Designing a minibinder for a Bradyrhizobium PD-(D/E)XK nuclease family protein

Target, a PD-(D/E)XK nuclease family protein from Bradyrhizobium (possibly a single domain): ARAVLGYLARNADGWSEQEQAALVDQVLGLIADPRFAAVFAPGSRAEVSIVGRLERPGQPKALVSGQIDRLVVTPTDVLIVDFKTNHAPPRTAAEAPRGYVRQLALYRAVLARLYPQLPVRAALLWTETTEIMEISASALDAALA

Starting binder: SYSEEELKQIAKEALEELLKELQEALMAYYHKLVDVIFDPKAAKEAAKKGVTEKTLKEQIKRVKSIMARTERMIEALN

Nothing here is measured in a laboratory; all structures and effects on binding are computed.

1. Does Lys64Ser in the binder leave binding unchanged? Prediction: No, binding goes down. Lys64, in the binder's third helix, hydrogen-bonds to the backbone of the target's Thr127 and Glu128. Serine makes no lasting contact, probably because it cannot reach that loop. The starting binder remains the working design.

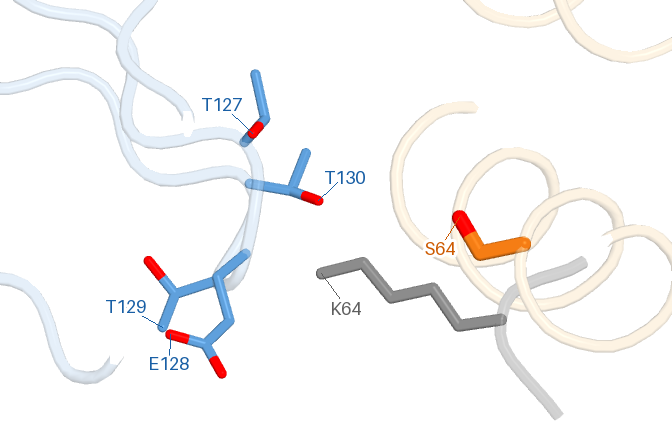
Lys64Ser near target Thr127 and Glu128, with the old side chain gray, the new one orange and target residues blue. Throughout, dashed lines are the polar contacts of just the one model drawn; the description keeps to bonds found in a majority of the models.

2. Does Leu15Val favour or disfavour binding? Prediction: It strongly disfavours binding and is dropped. Leu15, in the binder's first helix, rests against the target's Leu8, whereas the variant cannot be placed reliably. Valine is shorter and less suited to helices, and either could matter.

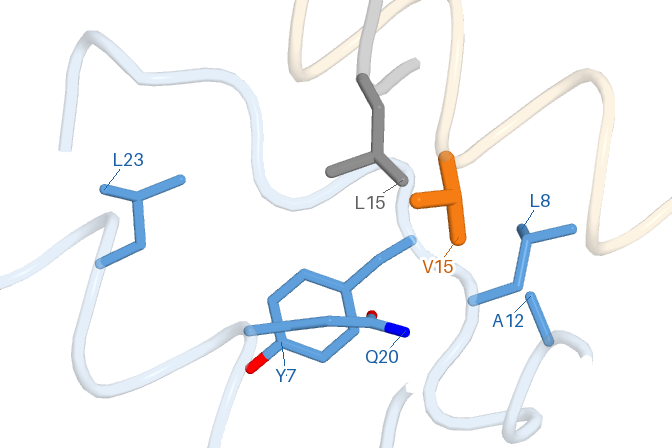
Leu15Val beside target Leu8, Gln20 and Leu23.

3. How do Asp39Val and Ile60Thr together change affinity? Prediction: They probably lower it sharply, so neither stays. Asp39, in a binder loop, grazes the target's Val72 and Thr74, while Ile60 in the third helix lies against target Thr130. The variant has no dependable binding arrangement, and the blame cannot be divided.

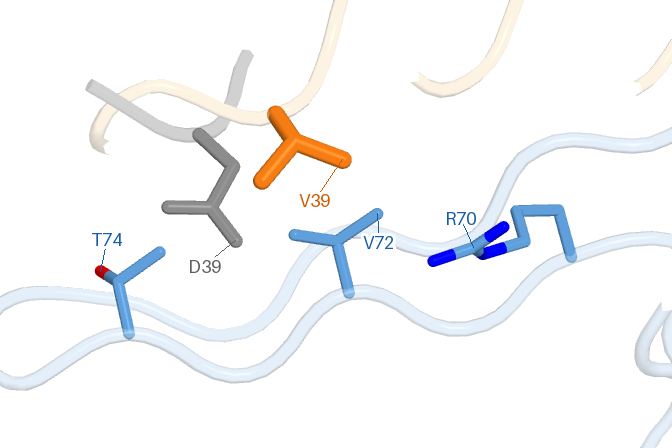
Asp39Val, overlaid on the earlier pose, with target Arg70, Val72 and Thr74.

4. Where does the Ala11Ile variant stand relative to the working design? Prediction: Far behind, and it is discarded. Ala11 in the first helix only brushes the target's Leu8. A branched isoleucine may crowd this spot, though the variant's position is too uncertain to show it.

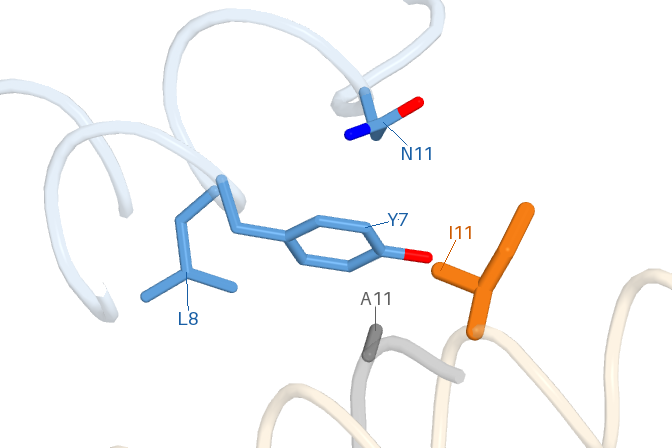
Ala11Ile, overlaid on the earlier pose, with target Tyr7, Leu8 and Asn11.

5. Val34Ile with Lys64Tyr: keep or toss? Prediction: Toss; binding worsens. The binder's Val34 sits against Arg70 and Val81 on the target's strands, and no trustworthy placement emerges for the variant. Losing lysine's hydrogen bonds would fit the first design, but the added bulk at 34 could also contribute.

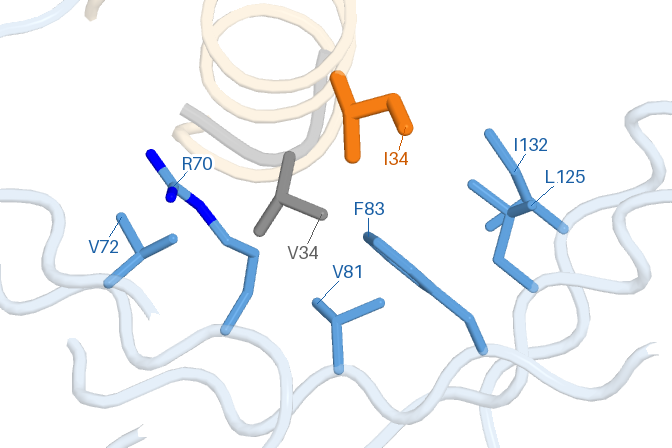
Val34Ile among target Arg70, Val81 and Phe83.

6. Is it true that Ala25Gly with Gln59Met would leave binding unaffected? Prediction: No, binding would drop steeply, and both are rejected. The binder's Ala25 meets target Phe40, and its Gln59 meets target Leu30 and Phe36. Glycine removes a methyl group and tends to loosen helices, but the variant's docking is unresolved and neither substitution is isolated.

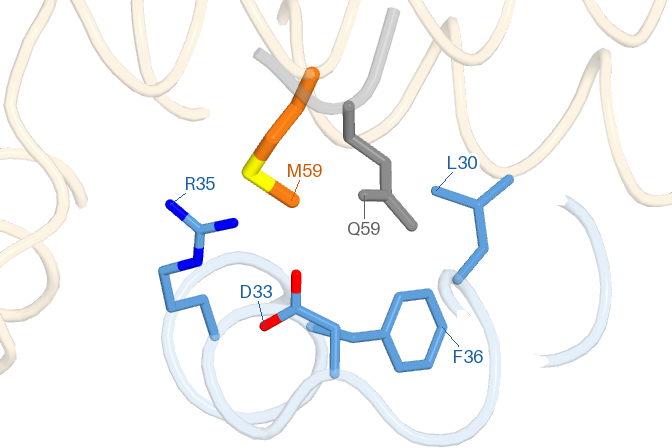
Gln59Met near target Leu30, Asp33, Arg35 and Phe36.

7. Does Leu77His leave binding unchanged? Prediction: Yes, essentially, so leucine stays. Near the end of the binder's third helix, Leu77 has no persistent partner. Histidine lies against the target's Trp15 and hydrogen-bonds to it, and the binder's Ala11 and Leu15 also reach that tryptophan. These additions bring no evident benefit.

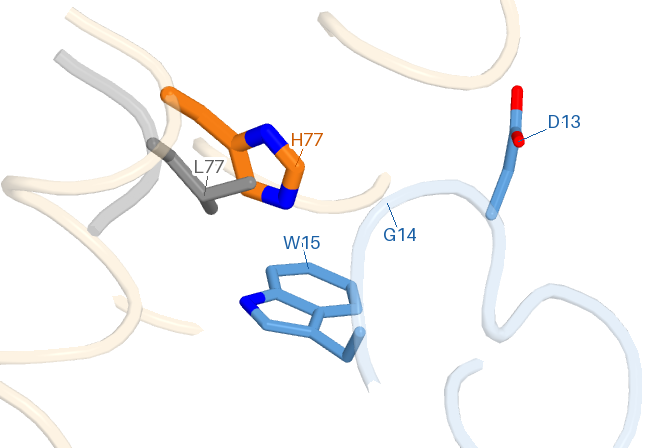
Leu77His beside target Asp13, Gly14 and Trp15.

8. Does Lys32Ala favour or disfavour binding? Prediction: It favours binding and enters the working design. Lys32 in the first helix has no stable contact, whereas alanine touches the target's Val39. The binder's Ala28 and Tyr29 also gain target Phe40, although its Arg62 loses a salt bridge to target Asp33. A small nonpolar side chain may help the helix settle onto this hydrophobic patch.

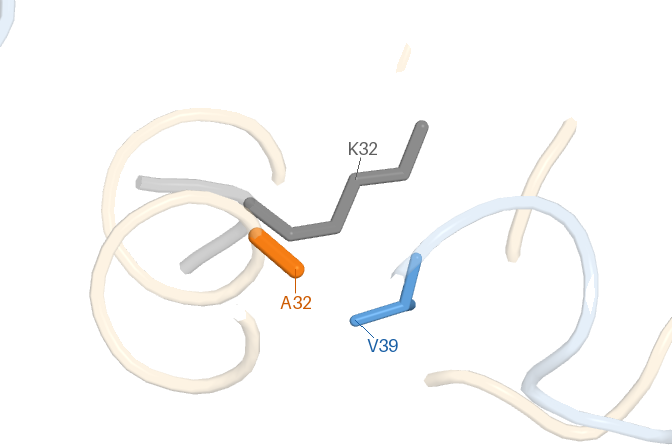
Lys32Ala next to target Val39.

9. How does Tyr29Pro change affinity? Prediction: It probably lowers it greatly, and tyrosine is retained. The binder's Tyr29 covers the target's Leu30, Phe36, Val39 and Phe40; proline keeps only Val39. Proline also lacks the backbone hydrogen a helix needs, which may explain why the neighbouring Glu24, Ala28 and Ala32 lose target contacts too.

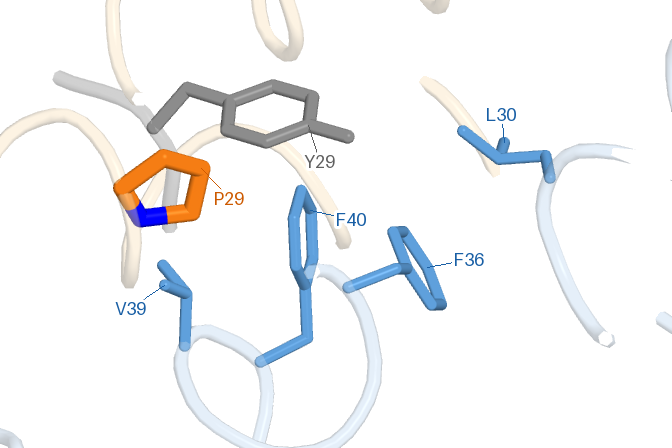
Tyr29Pro with target Leu30, Phe36, Val39 and Phe40.

10. Where does Met27Phe with Lys64Asn stand against the working design? Prediction: Behind it, so neither is adopted. The binder's flexible Met27 fits against target Phe83, which the rigid phenylalanine only skims. Asparagine loses Lys64's hydrogen bonds to target Thr127, Glu128 and Thr130. Either loss could be responsible.

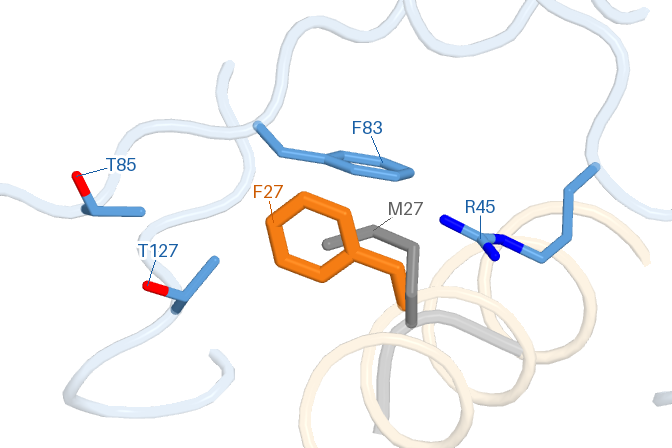
Met27Phe near target Arg45, Phe83, Thr85 and Thr127.

11. Leu15Glu: keep or toss? Prediction: Toss; binding worsens markedly. The binder's Leu15 now touches target Leu8 and Trp15, and with glutamate no credible complex emerges. Taken with the valine result, this suggests that the position needs both leucine's reach and its nonpolar character.

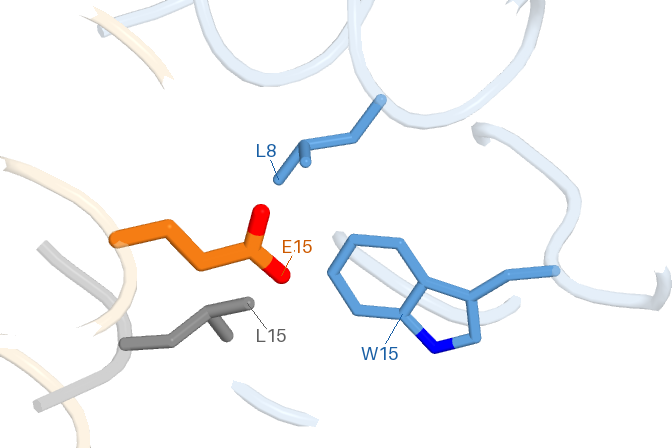
Leu15Glu, overlaid on the earlier pose, with target Leu8 and Trp15.

12. Is it true that Ile66Tyr would leave binding unaffected? Prediction: No, binding would rise, and tyrosine joins the working design. Ile66 in the third helix currently touches only the target's Gln26. Tyrosine spans Leu23, Gln26, Val27 and Leu30, so its broad ring plausibly covers this largely hydrophobic target helix better. The binder's Tyr30 also gains a hydrogen bond to target Thr130.

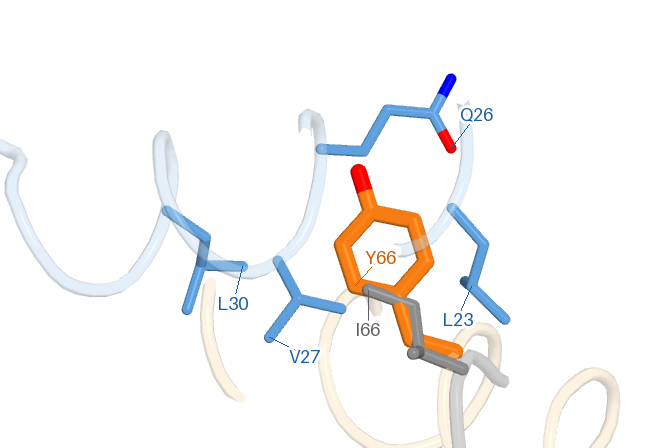
Ile66Tyr against target Leu23, Gln26, Val27 and Leu30.

13. Does Gln59Tyr with Arg69Leu leave binding unchanged? Prediction: No, binding goes down, and both are set aside. Tyr59 keeps glutamine's contact with target Phe36, adds Leu30, and hydrogen-bonds to Asp33 and Arg35. Leu69 reaches target Trp15 but gives up arginine's contact with Leu23 and hydrogen bond to Gln26. Those losses may outweigh the gains, though the substitutions are not tested separately.

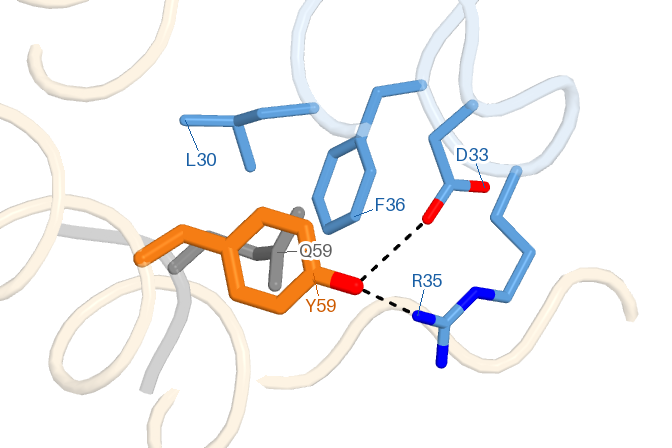
Gln59Tyr with target Leu30, Asp33, Arg35 and Phe36.

14. Do Ala14Asp and Glu71Lys together favour or disfavour binding? Prediction: They favour it, and both enter the working design. The binder's position 14 trades a glancing contact with target Val4 for one with Gln20, while position 71 has no regular partner before or after. The binder's Ala11 gains contact with target Trp15 and a backbone hydrogen bond to Gln20. The benefit may therefore be indirect, and neither substitution can claim it alone.

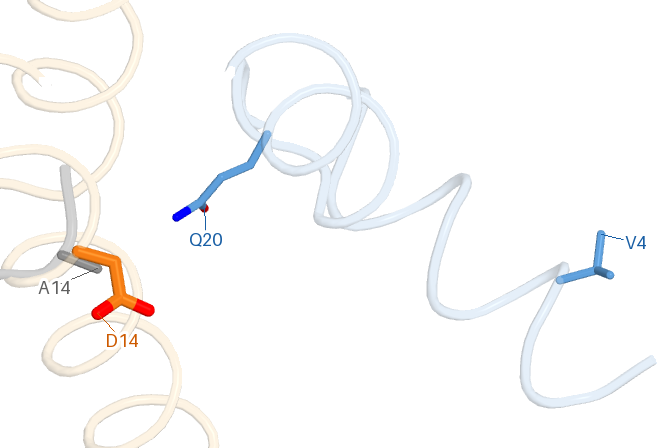
Ala14Asp near target Val4 and Gln20.

15. How does Ala28Val change affinity? Prediction: It probably leaves it about the same, so alanine stays. Ala28 in the first helix contacts the target's Phe40 and Arg45, and valine adds Val39. The binder's Tyr30 meanwhile loses its hydrogen bond to target Thr130, perhaps offsetting the gain.

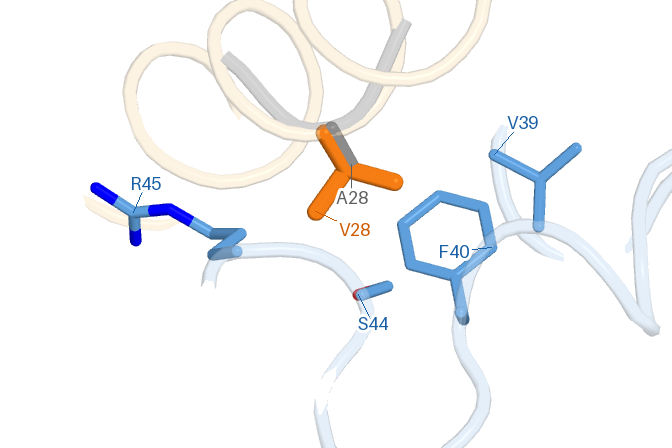
Ala28Val with target Val39, Phe40 and Arg45.

16. Where does Ala32Lys with Asp35Met stand against the working design? Prediction: Behind it, and neither is kept. The restored Lys32 still touches target Val39, but undoes an earlier favourable substitution. Met35 lies against target Arg70 and Val72 yet, being uncharged, cannot replace aspartate's salt bridge with Arg70. Both changes may contribute.

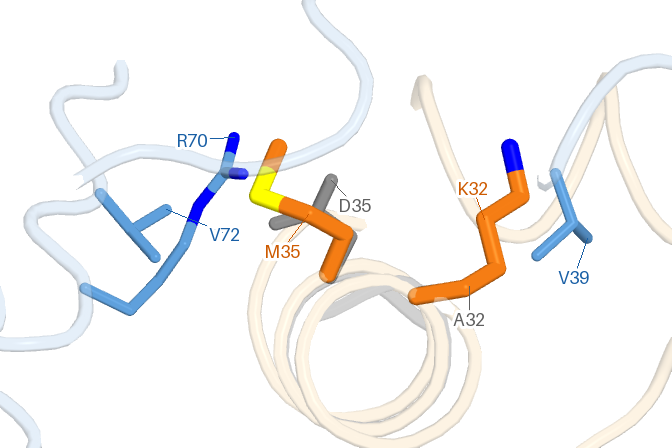
Asp35Met and Ala32Lys with target Val39, Arg70 and Val72.

17. His31Tyr with Phe38Leu: keep or toss? Prediction: Toss; binding worsens. Like histidine, Tyr31 sits against the target's Arg45, Arg70 and Phe83, but it lacks the hydrogen bond to Arg70. The smaller Leu38 only grazes target Leu79 and Ile132, which phenylalanine covers. Either could explain the decline.

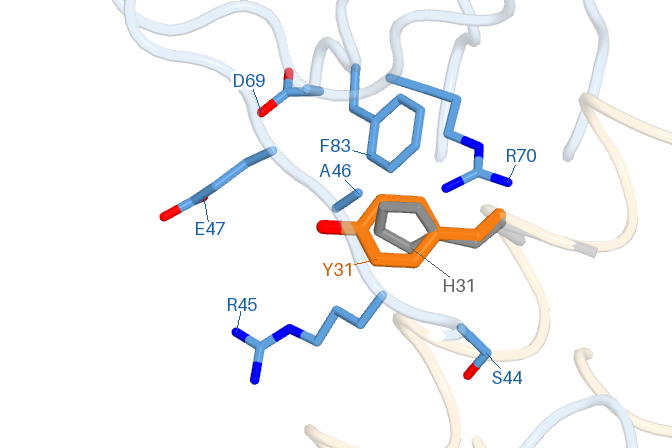
His31Tyr among target Arg45, Arg70 and Phe83.

18. Is it true that Leu15Val with Tyr66Phe would leave binding unaffected? Prediction: No, binding would fall substantially, and both are rejected. Val15 still touches target Gln20, and Phe66 keeps tyrosine's partners. However, the binder shifts: its Ala11 loses target Trp15 and Gln20, its Leu18 loses Leu23, and its Arg62 approaches the like-charged target Arg35. Valine is the likelier culprit, given its earlier result alone, but the missing hydroxyl may matter too.

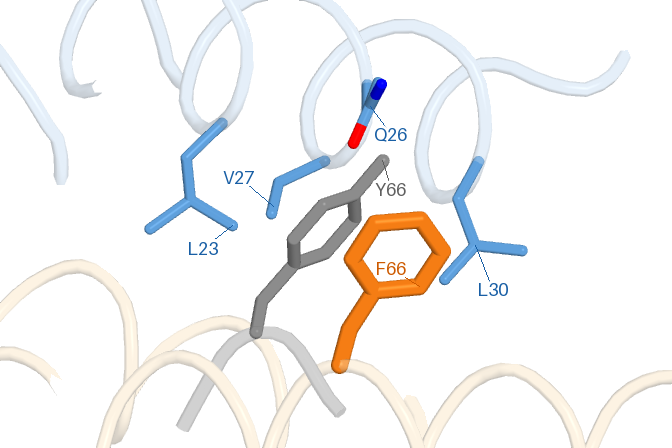
Tyr66Phe with target Leu23, Gln26, Val27 and Leu30, the old binder overlaid on the new pose.

The best design overall is design 14, carrying Ala14Asp, Lys32Ala, Ile66Tyr and Glu71Lys. It is predicted to bind far better than the starting binder, with a confidently modelled interface.

Final binder: SYSEEELKQIAKEDLEELLKELQEALMAYYHALVDVIFDPKAAKEAAKKGVTEKTLKEQIKRVKSYMARTKRMIEALN

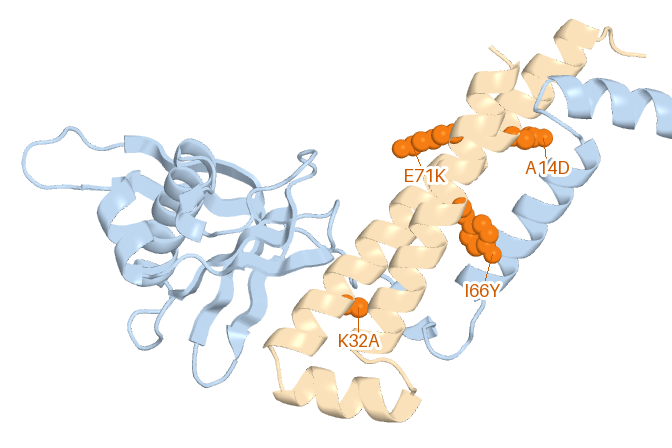
The final complex, with the target pale blue, the binder pale orange and the side chains that differ from the start as orange spheres.

The predictions favour a binder that covers the target's hydrophobic surfaces with side chains of suitable size. On the binder, that means tyrosine at 66 along target Leu23, Val27 and Leu30; tyrosine at 29 and a small alanine at 32 on the patch formed by Phe36, Val39 and Phe40; and leucine at 15. The binder's Met27, Val34 and Phe38 cover the target's strands, though they are changed only alongside other substitutions.

Among polar contacts, the predictions most clearly favour the binder's long Lys64 reaching the target's Thr127 loop. Paired substitutions also support keeping His31 and Asp35 against target Arg70, and Arg69 against target Gln26. Asp14 and Lys71 are favoured as a pair.

In the binder, the predictions argue against proline at 29, valine or glutamate at 15, isoleucine at 11 and short side chains at 64. Extra contacts alone, as with His77 or Val28, bring no predicted gain.